The target was an excisionase from Bifidobacterium.

Target sequence: MKDLPEISTPGDLARVSGISLGTLAYWRHSGTGPRYMKLGRLIRYRKNDVVVFFESSLRTSTAETA

Starting antibody Fv, with the heavy and light chains each numbered sequentially: VH: QVQLQQPGSELVRPGASVKLSCKASGYDVYLLAAHWVKQRPGQGLEWIGNIPFATGQANYNEKFKRKATLTVDTSSNTAYMELSSLTSEDSAVYFCTVGLLEYWGQGTSVTVSS VL: DVVMTQTPLSLPVSLGDQASISCRSSQSLLDEDGDSSLHWYLQKPGQSPKLLIYKASTRASGVPDRFSGSGSGTDFTLKISRVEAEDLGVYFCSQDFFSHRTFGGGTKLEIK

The two are predicted to dock like this:
């Protein structure tokens, strides 16, 4: 799988991660996913914000079991 | 390059459970969700569900919600699927795959035999 | 769930023929960026599926240019301009627009 672009669309993130557009949309609606930018009707993710989200989720999961 | 290792086959009795493994190697799995796909002989592909390695929060096809349980072990980069209350209908090849279903394991052939 | 309908179920061809496979979605797969979340795979006998085309028309790395995808929204086509022996197998489409992935029923490309 190719690396995530520095400025990614929801489609880019879905492709790289395997997480569906529907799940990503639910995360945006519920506030439980990566930070995003809203440019009119378009959604964009910064790569760093995506990485921070996934790393934070991983550390919370593993740290609570240690 | 992500590589996915699955055991080749499992022979199990009706009514038992089996836990299938899918070990990922070759890259950071924390951005990835593992997917599980069922293929019965001579039939198409059925998506069972997925589980992001980072969150451990599985999503299921409703058809499999009472059959399959997905987990991950982030320390070993391994995804697991447990199939319960096995019947002959569960005899199939089970693939794990990641991302846009670009990287696939070789599949585990599960045979449920009385 | 989104139903993906492939036709035909079986497509017998001679080597060198053009082949055309249809996939229809019960709901639009068109996203707000103008992409359709429809992907094509080939599964050869005894092998795992391999990605051929993603986002309806983009060839995956290493896929020959005799494979082309077209369509948007609900109607999609995979074409093979000149079938070679290595192209034989089962083709299927899938969607990942919604939270649950679904697959087409498959099209077996085989020699007459």
């Amino acid at each position: 799988m190719k690396d995530l672009p520095e400025i990614s669309t929801p489609g880019d993130l879905a492709r790289v991660s395997g997480i569906s557009l529907g799940t990503l949309a639910y995360w945006r609606h519920s506030g439980t996913g990566p930070r995003y930018m809203k440019l009119g009707r378009l959604i964009r993710y910064r790569k760093n914000d995506v990485v921070v989200f996934f790393e934070s989720s991983l550390r919370t999961s593993t740290a609570e079991t240690a | 390059q992500v590589q996915l290792q699955q055991p080749g086959s499992e022979l199990v009795r009706p009514g038992a459970s089996v836990k299938l493994s899918c070990k990922a190697s070759g890259y950071d799995v924390y951005l990835l969700a593992a997917h599980w796909v069922k293929q019965r002989p001579g039939q198409g592909l059925e998506w069972i569900g997925n589980i992001p390695f980072a969150t451990g929060q599985a999503n299921y096809n409703e058809k499999f919600k009472r059959k399959a349980t997905l987990t991950v072990d982030t320390s070993s980069n391994t995804a697991y699927m447990e199939l319960s209350s096995l019947t002959s209908e569960d005899s199939a090849v089970y693939f794990c795959t990641v991302g846009l279903l670009e990287y696939w394991g070789q599949g585990t052939s599960v045979t449920v035999s009385s | 769930d989104v139903v993906m309908t492939q036709t035909p179920l079986s497509l017998p061809v001679s080597l060198g023929d053009q082949a055309s496979i249809s996939c229809r979605s019960s709901q639009s797969l068109l996203d707000e960026d103008g992409d359709s979340s429809l992907h094509w795979y080939l599964q050869k006998p005894g092998q795992s599926p391999k990605l051929l085309i993603y986002k309806a028309s983009t060839r995956a790395s290493g896929v020959p240019d005799r494979f082309s995808g077209s369509g948007s929204g609900t109607d999609f086509t995979l074409k093979i301009s000149r079938v070679e022996a290595e192209d034989l197998g089962v083709y299927f489409c899938s969607q990942d627009f919604f939270s649950h992935r679904t697959f087409g029923g498959g099209t077996k490309l085989e020699i007459k």

All structures and binding outcomes here were predicted from models of the target and binder together, and none was measured.

The first trial made the replacement heavy T55E in CDR-H2, and the modelled interface deteriorated. The threonine had only grazed target S57, and the glutamate variant could not be placed reliably on the target. A longer, charged side chain may have been hard to accommodate, though so faint a contact explained little. The starting design remained the reference.

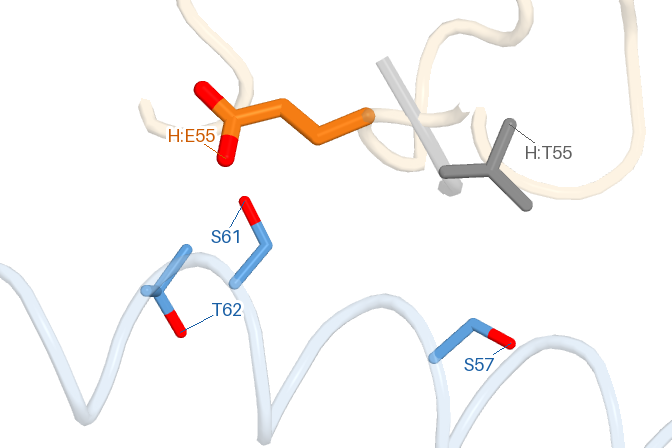
Heavy T55E overlaid on the earlier design's pose near target S57, S61 and T62, with the old side chain gray, the new one orange and target residues blue. These views use one predicted model apiece and draw its polar contacts as dashes; the discussion ignores those that don't recur across predictions.

With heavy G99L/light K55L, the modelled interface also deteriorated. Heavy G99 in CDR-H3 had lain lightly against target R15 through G18, and light K55 in CDR-L2 had formed a salt bridge with target D12. The variant had no dependable binding geometry. Leucine could have crowded the space beside the glycine, and it could not replace the lysine's charge, but the trial did not separate these effects.

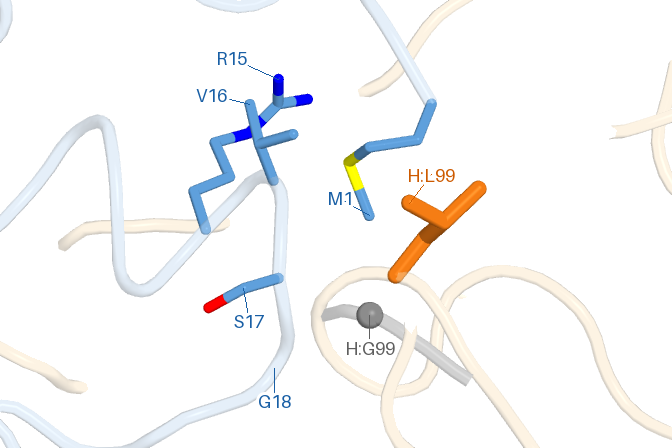
Heavy G99L superimposed on the earlier design's pose, with target M1 and R15 through G18.

Heavy L100F in CDR-H3 made the modelled interface worse. The leucine had rested against target R15, and the two residues had shared a hydrogen bond between their backbones. With phenylalanine, the position of the antibody became uncertain. The larger, rigid ring may have hindered the close approach that such a bond requires.

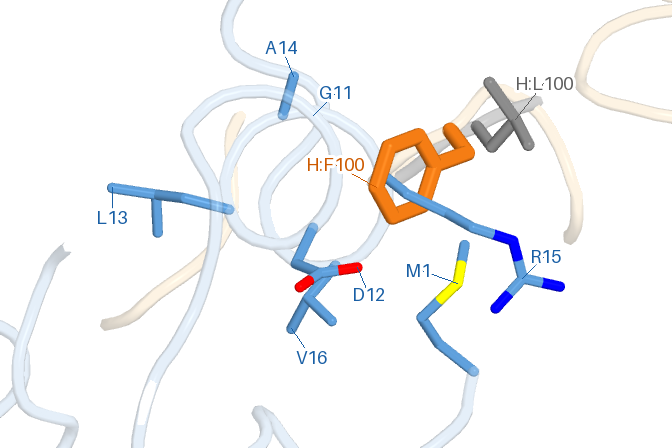
Heavy L100F on the earlier design's pose, beside target M1 and G11 through V16.

Heavy Y30F in CDR-H1 left the modelled interface essentially unchanged. Tyrosine had leaned on F54 and E55 of a target helix, and phenylalanine kept those contacts while also reaching target M1 and L58. This suggested that the hydroxyl was dispensable in this design as long as the ring remained. The wider contact brought no clear advantage, so the reference kept its tyrosine.

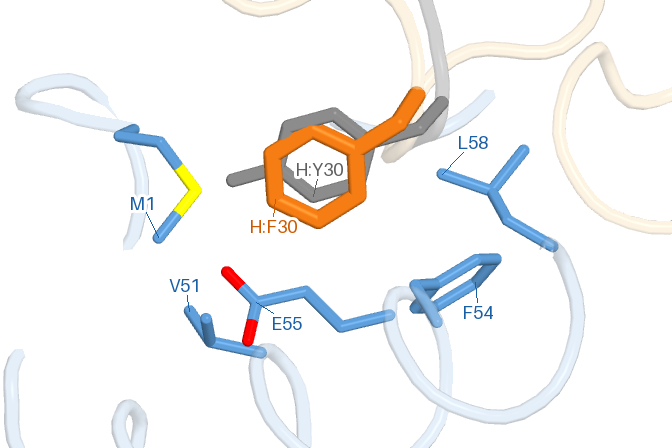
Heavy Y30F among target M1, V51, F54, E55 and L58.

The modelled interface deteriorated with light S37D in CDR-L1. Serine had just brushed target L21, and no reliable complex emerged with aspartate. One possible reason was the cost of shielding a carboxylate from water next to a hydrophobic side chain.

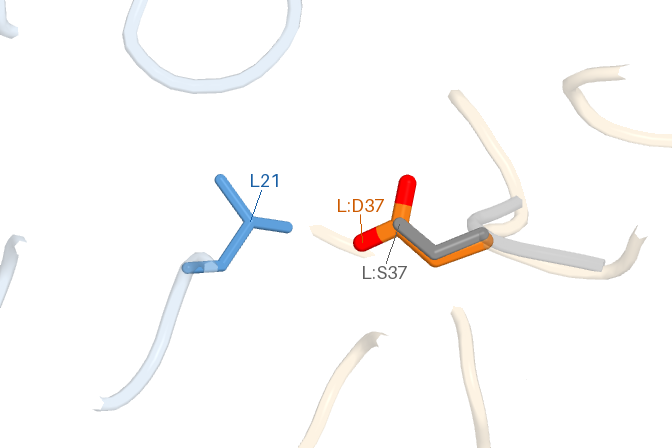
Light S37D laid onto the earlier design's pose next to target L21.

Light Y54R, a framework replacement, likewise gave a poorer modelled interface. The tyrosine had lain against target R15, whereas the arginine variant could not be positioned with confidence. An aromatic ring is a good partner for an arginine side chain, and exchanging it for another positive charge may have turned a favorable contact into repulsion.

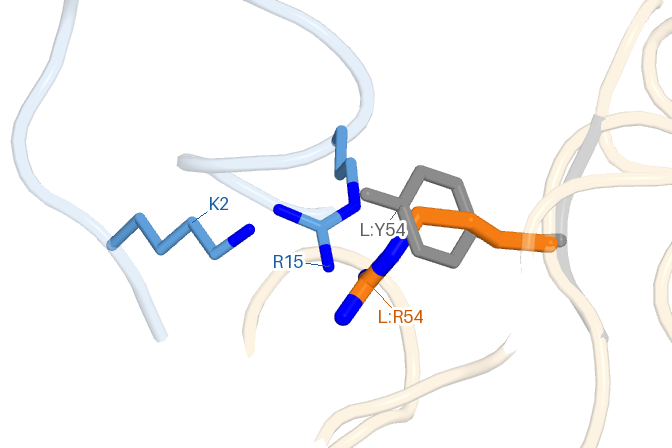
Light Y54R overlaid on the earlier design's pose, with target K2 and R15.

Next came heavy G99D/light D31V, and the modelled interface deteriorated. The glycine had been in marginal contact with target R15 through G18, as had the CDR-L1 aspartate with target L21, and the variant's placement was unresolved. Both leucine and aspartate at heavy 99 had now accompanied a setback, consistent with there being little room for a side chain. Neither was tested alone, however, so the light-chain replacements could have been responsible.

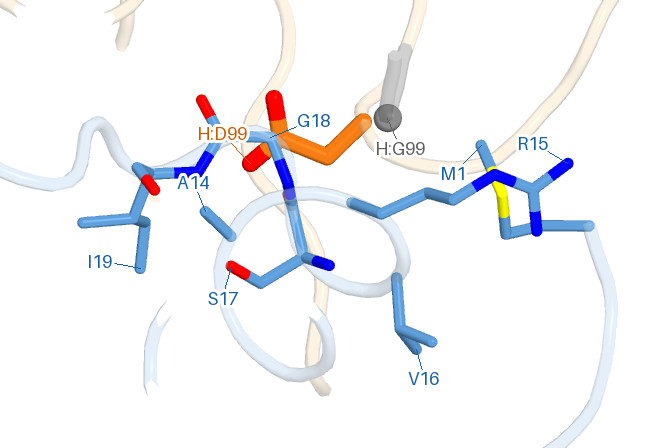
Heavy G99D superimposed on the earlier design's pose, alongside target M1 and A14 through I19.

Heavy E102D shortened an acidic side chain in CDR-H3, and the modelled interface worsened. The glutamate had made no consistent contact with the target in this reference, yet the aspartate variant lacked a trustworthy pose. The contacts did not explain the result.

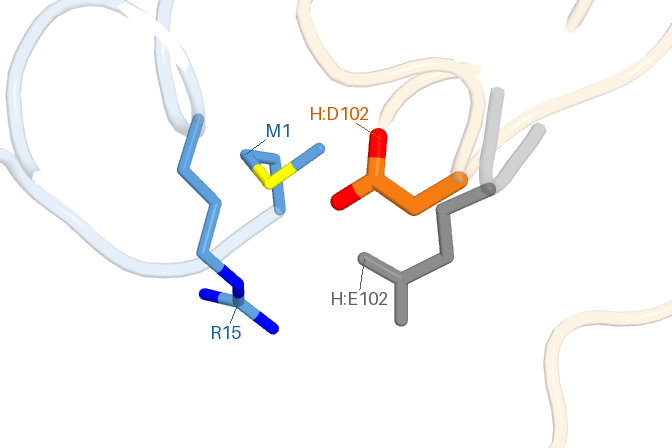
Heavy E102D on the earlier design's pose, with target M1 and R15.

Light R101K in CDR-L3 made no appreciable difference to the modelled interface. Arginine had formed a hydrogen bond to the backbone of target G18, while lysine held no lasting contact. The arginine's bond therefore seemed to contribute little overall. The starting design was still the reference.

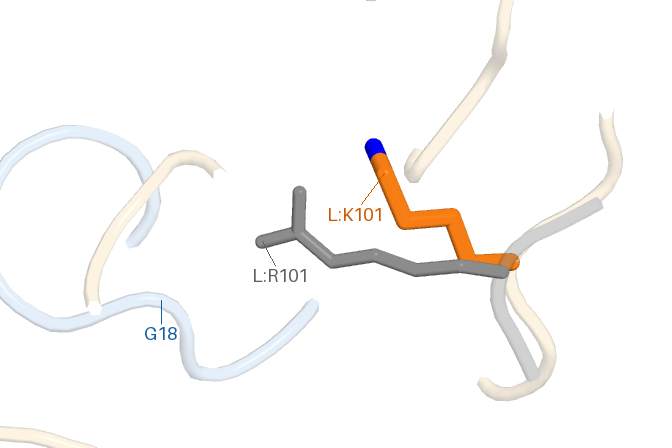
Light R101K near target G18.

With light R101Y at the same position, the modelled interface improved. Tyrosine preserved the hydrogen bond to the target G18 backbone and also settled against target S20. Elsewhere, heavy Y27 met target K2, heavy N50 hydrogen-bonded to the G18 backbone, and light D96 formed a backbone-to-backbone bond with target L21. The rigid ring may have filled the space beside this target loop better than a flexible, charged side chain, helping its neighbors to engage. This variant became the reference.

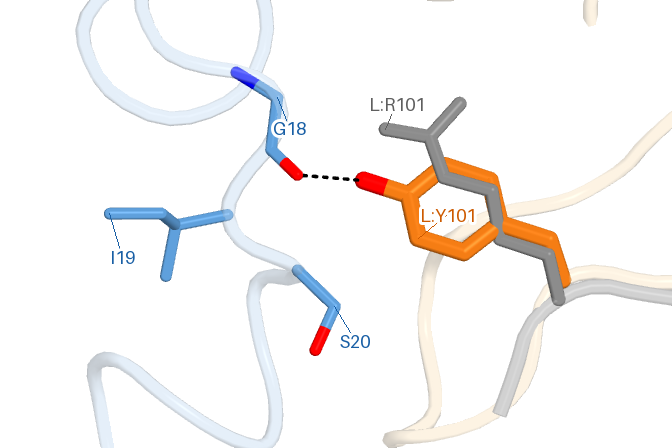
Light R101Y beside target G18, I19 and S20.

Heavy Y30S caused the modelled interface to deteriorate sharply. In the new reference, the tyrosine covered target F54, E55 and L58 and hydrogen-bonded to E55. The serine variant had no credible placement. Since phenylalanine had been tolerated earlier, the likeliest explanation was the loss of a large ring against this partly hydrophobic helix face, which a small hydroxyl-bearing side chain could not cover.

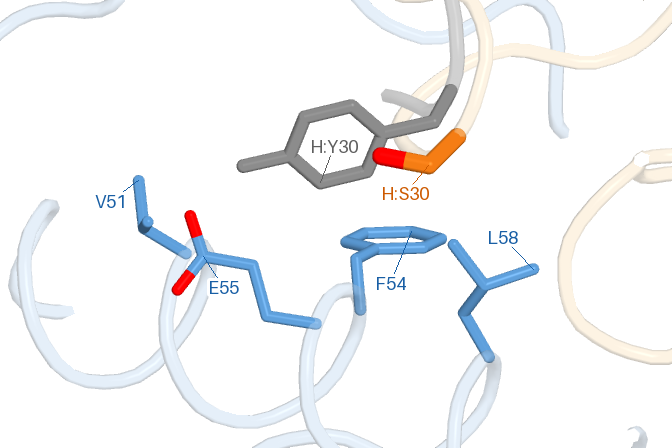
Heavy Y30S with target V51, F54, E55 and L58.

The modelled interface improved with heavy L31I/light S99D. In CDR-H1, isoleucine retained the leucine's hydrophobic contacts with target M1 and F54. In CDR-L3, serine had only skimmed target S20, G22 and T23, whereas the aspartate hydrogen-bonded to S20 through its own backbone. Heavy D28 also gained a bond to the target M1 backbone, and heavy Y27 lost contact with target K2. The gain may have come from a better seating of the loops, but it could not be assigned to either replacement alone. Both were carried into the reference.

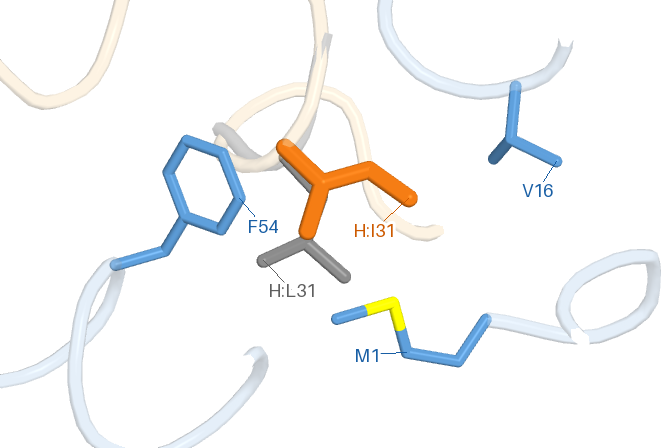
Heavy L31I among target M1, V16 and F54.

Heavy E102L/light F97S left the modelled interface much worse. By this stage heavy E102 formed a salt bridge with target R15, while light F97 in CDR-L3 lay against target L21 and shared a backbone hydrogen bond with target G22. The variant could not be placed with any assurance. It had given up both a complementary charge and a hydrophobic ring, and either loss might have accounted for the decline.

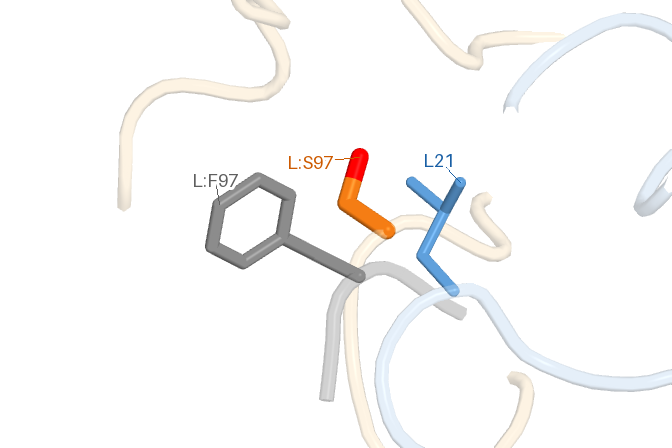
Light F97S next to target L21.

A large deterioration of the modelled interface followed heavy A33V/light D99Y. The CDR-H1 alanine had been bonded backbone to backbone with target S17, and the aspartate's backbone had bonded to target S20. No reliable pose was found for the variant. Both replacements added bulk where the antibody's main chain came close to the target, so crowding was plausible at either site.

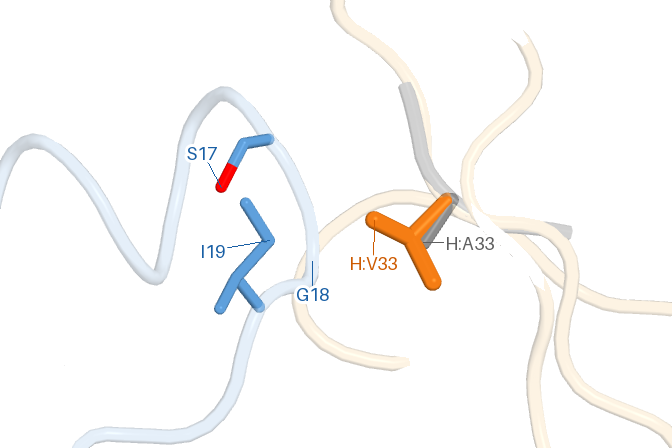
Heavy A33V beside target S17, G18 and I19.

Light D96N in CDR-L3 improved the modelled interface. Asparagine kept the aspartate's backbone hydrogen bond with target L21 and additionally nestled against target S20. A neutral amide of similar size may have been easier to bury beside this uncharged loop. The improvement came even though heavy H35 lost its bond to the target G18 backbone and light Y101 lost its contact with S20. The asparagine joined the reference.

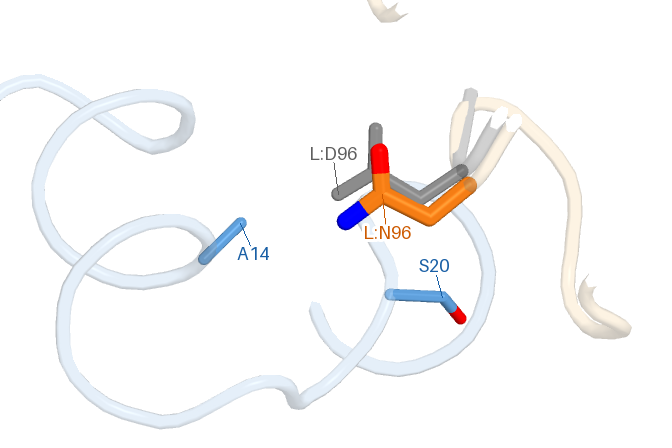
Light D96N with target A14 and S20.

With heavy H35N in CDR-H1, the modelled interface deteriorated greatly. Histidine and asparagine alike made only glancing contact with target G18, so the direct contacts did not explain it. Heavy Y30 gained a hydrogen bond to target E55, and heavy L100 a backbone bond with target R15. However, heavy T55 parted from target W27, and light N96 and D99 both lost their hold on target S20. The histidine may have supported the arrangement of the surrounding loops.

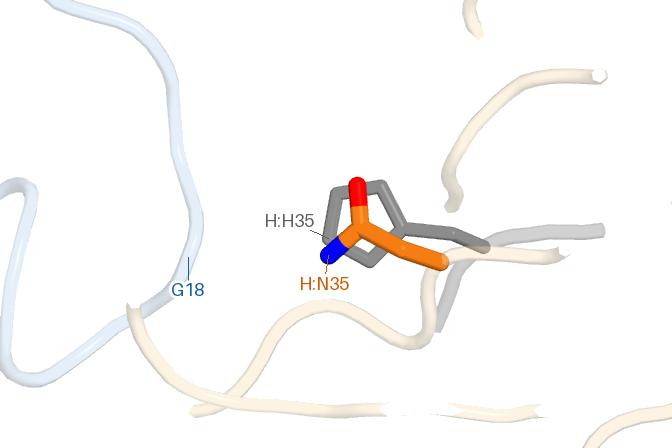
Heavy H35N near target G18.

Heavy P52E in CDR-H2 also made the modelled interface far poorer. Proline had sat against target I19, and glutamate touched both I19 and target W27. Meanwhile heavy A54 lost contact with target F54, heavy T55 with W27, and light N96 with target S20. The replacement probably put a charge in hydrophobic surroundings and loosened a loop that proline had restrained, outweighing the extra contact.

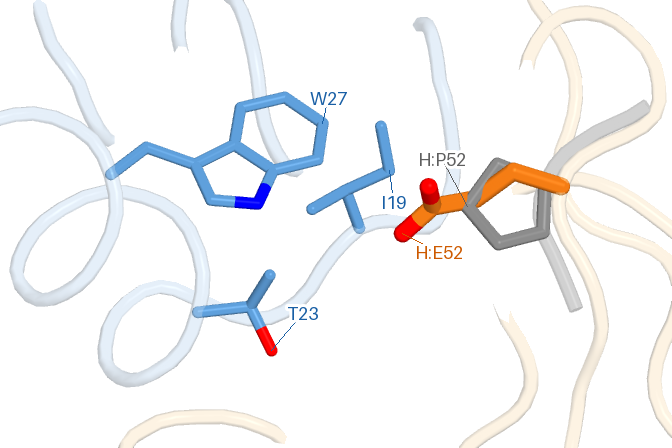
Heavy P52E among target I19, T23 and W27.

The modelled interface deteriorated markedly with light Y101T. Tyrosine had hydrogen-bonded to the target G18 backbone, but the shorter threonine kept no regular contact. Light N96 and D99 lost their interactions with target S20, and heavy T55 left target F53. Heavy D28 met target M1 and heavy H35 regained its bond to G18, without making up the difference. Because arginine, which made the G18 bond, had fared no better than lysine, the tyrosine's value probably lay partly in its ring supporting the neighboring contacts.

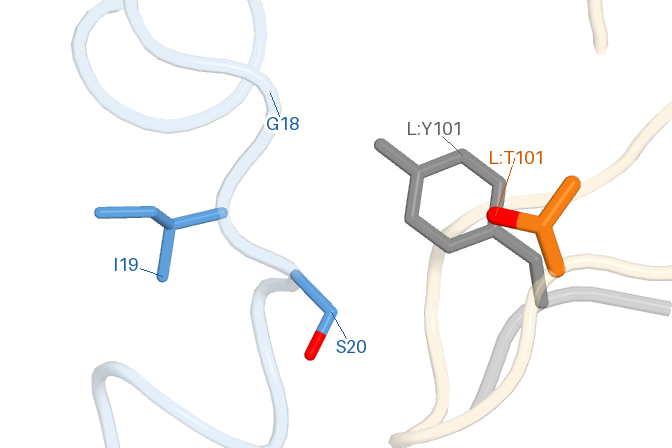
Light Y101T beside target G18, I19 and S20.

The best design overall was the reference established by light D96N, which carried heavy L31I/light D96N/light S99D/light R101Y. Its modelled interface was confidently predicted and far better than that of the starting design.

Final sequence: VH: QVQLQQPGSELVRPGASVKLSCKASGYDVYILAAHWVKQRPGQGLEWIGNIPFATGQANYNEKFKRKATLTVDTSSNTAYMELSSLTSEDSAVYFCTVGLLEYWGQGTSVTVSS VL: DVVMTQTPLSLPVSLGDQASISCRSSQSLLDEDGDSSLHWYLQKPGQSPKLLIYKASTRASGVPDRFSGSGSGTDFTLKISRVEAEDLGVYFCSQNFFDHYTFGGGTKLEIK

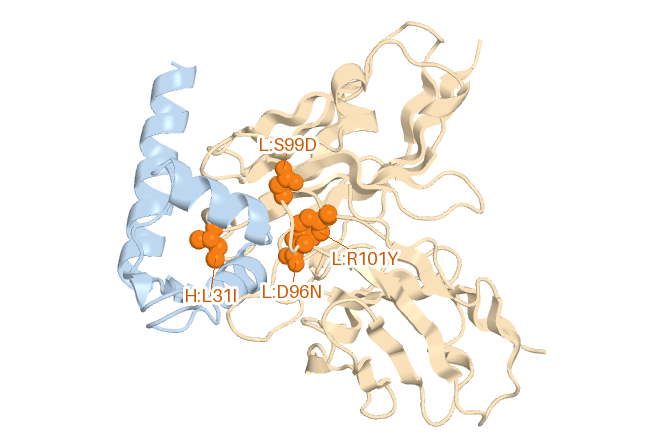
The whole final complex, with the target pale blue, the binder pale orange and the side chains that differ from the start as orange spheres.

Taken together, the predictions favored a binder that followed target S17 through G22 closely, largely through hydrogen bonds involving backbone atoms. Heavy A33 paired with S17, light Y101 reached G18, and light N96, F97, F98 and D99 lined S20 through G22. The clearest preferences here were tyrosine at light 101 and neutral asparagine at light 96, while aspartate at light 99 and isoleucine at heavy 31 were supported only as a pair.

On the target's hydrophobic surface, the predictions favored an aromatic ring at heavy 30 against F54 and L58, and proline at heavy 52 against I19. Heavy I31 covered target M1 and F54, heavy T55 met W27 and F53, and light F97 covered L21. Charged target residues had complementary partners, with heavy E102 and the ring of light Y54 at R15, light K55 at D12, and light E32 and D33 at R41 and R44, although those last pairings were never varied.

The predictions disfavored acidic replacements at heavy 52, heavy 55 and light 37, a positive charge at light 54, and a larger ring at heavy 100. They also weighed against shrinking heavy Y30, H35, E102 or light Y101. Added bulk at heavy 33, heavy 99 and light 99 looked unfavorable too, but that evidence came only from paired replacements.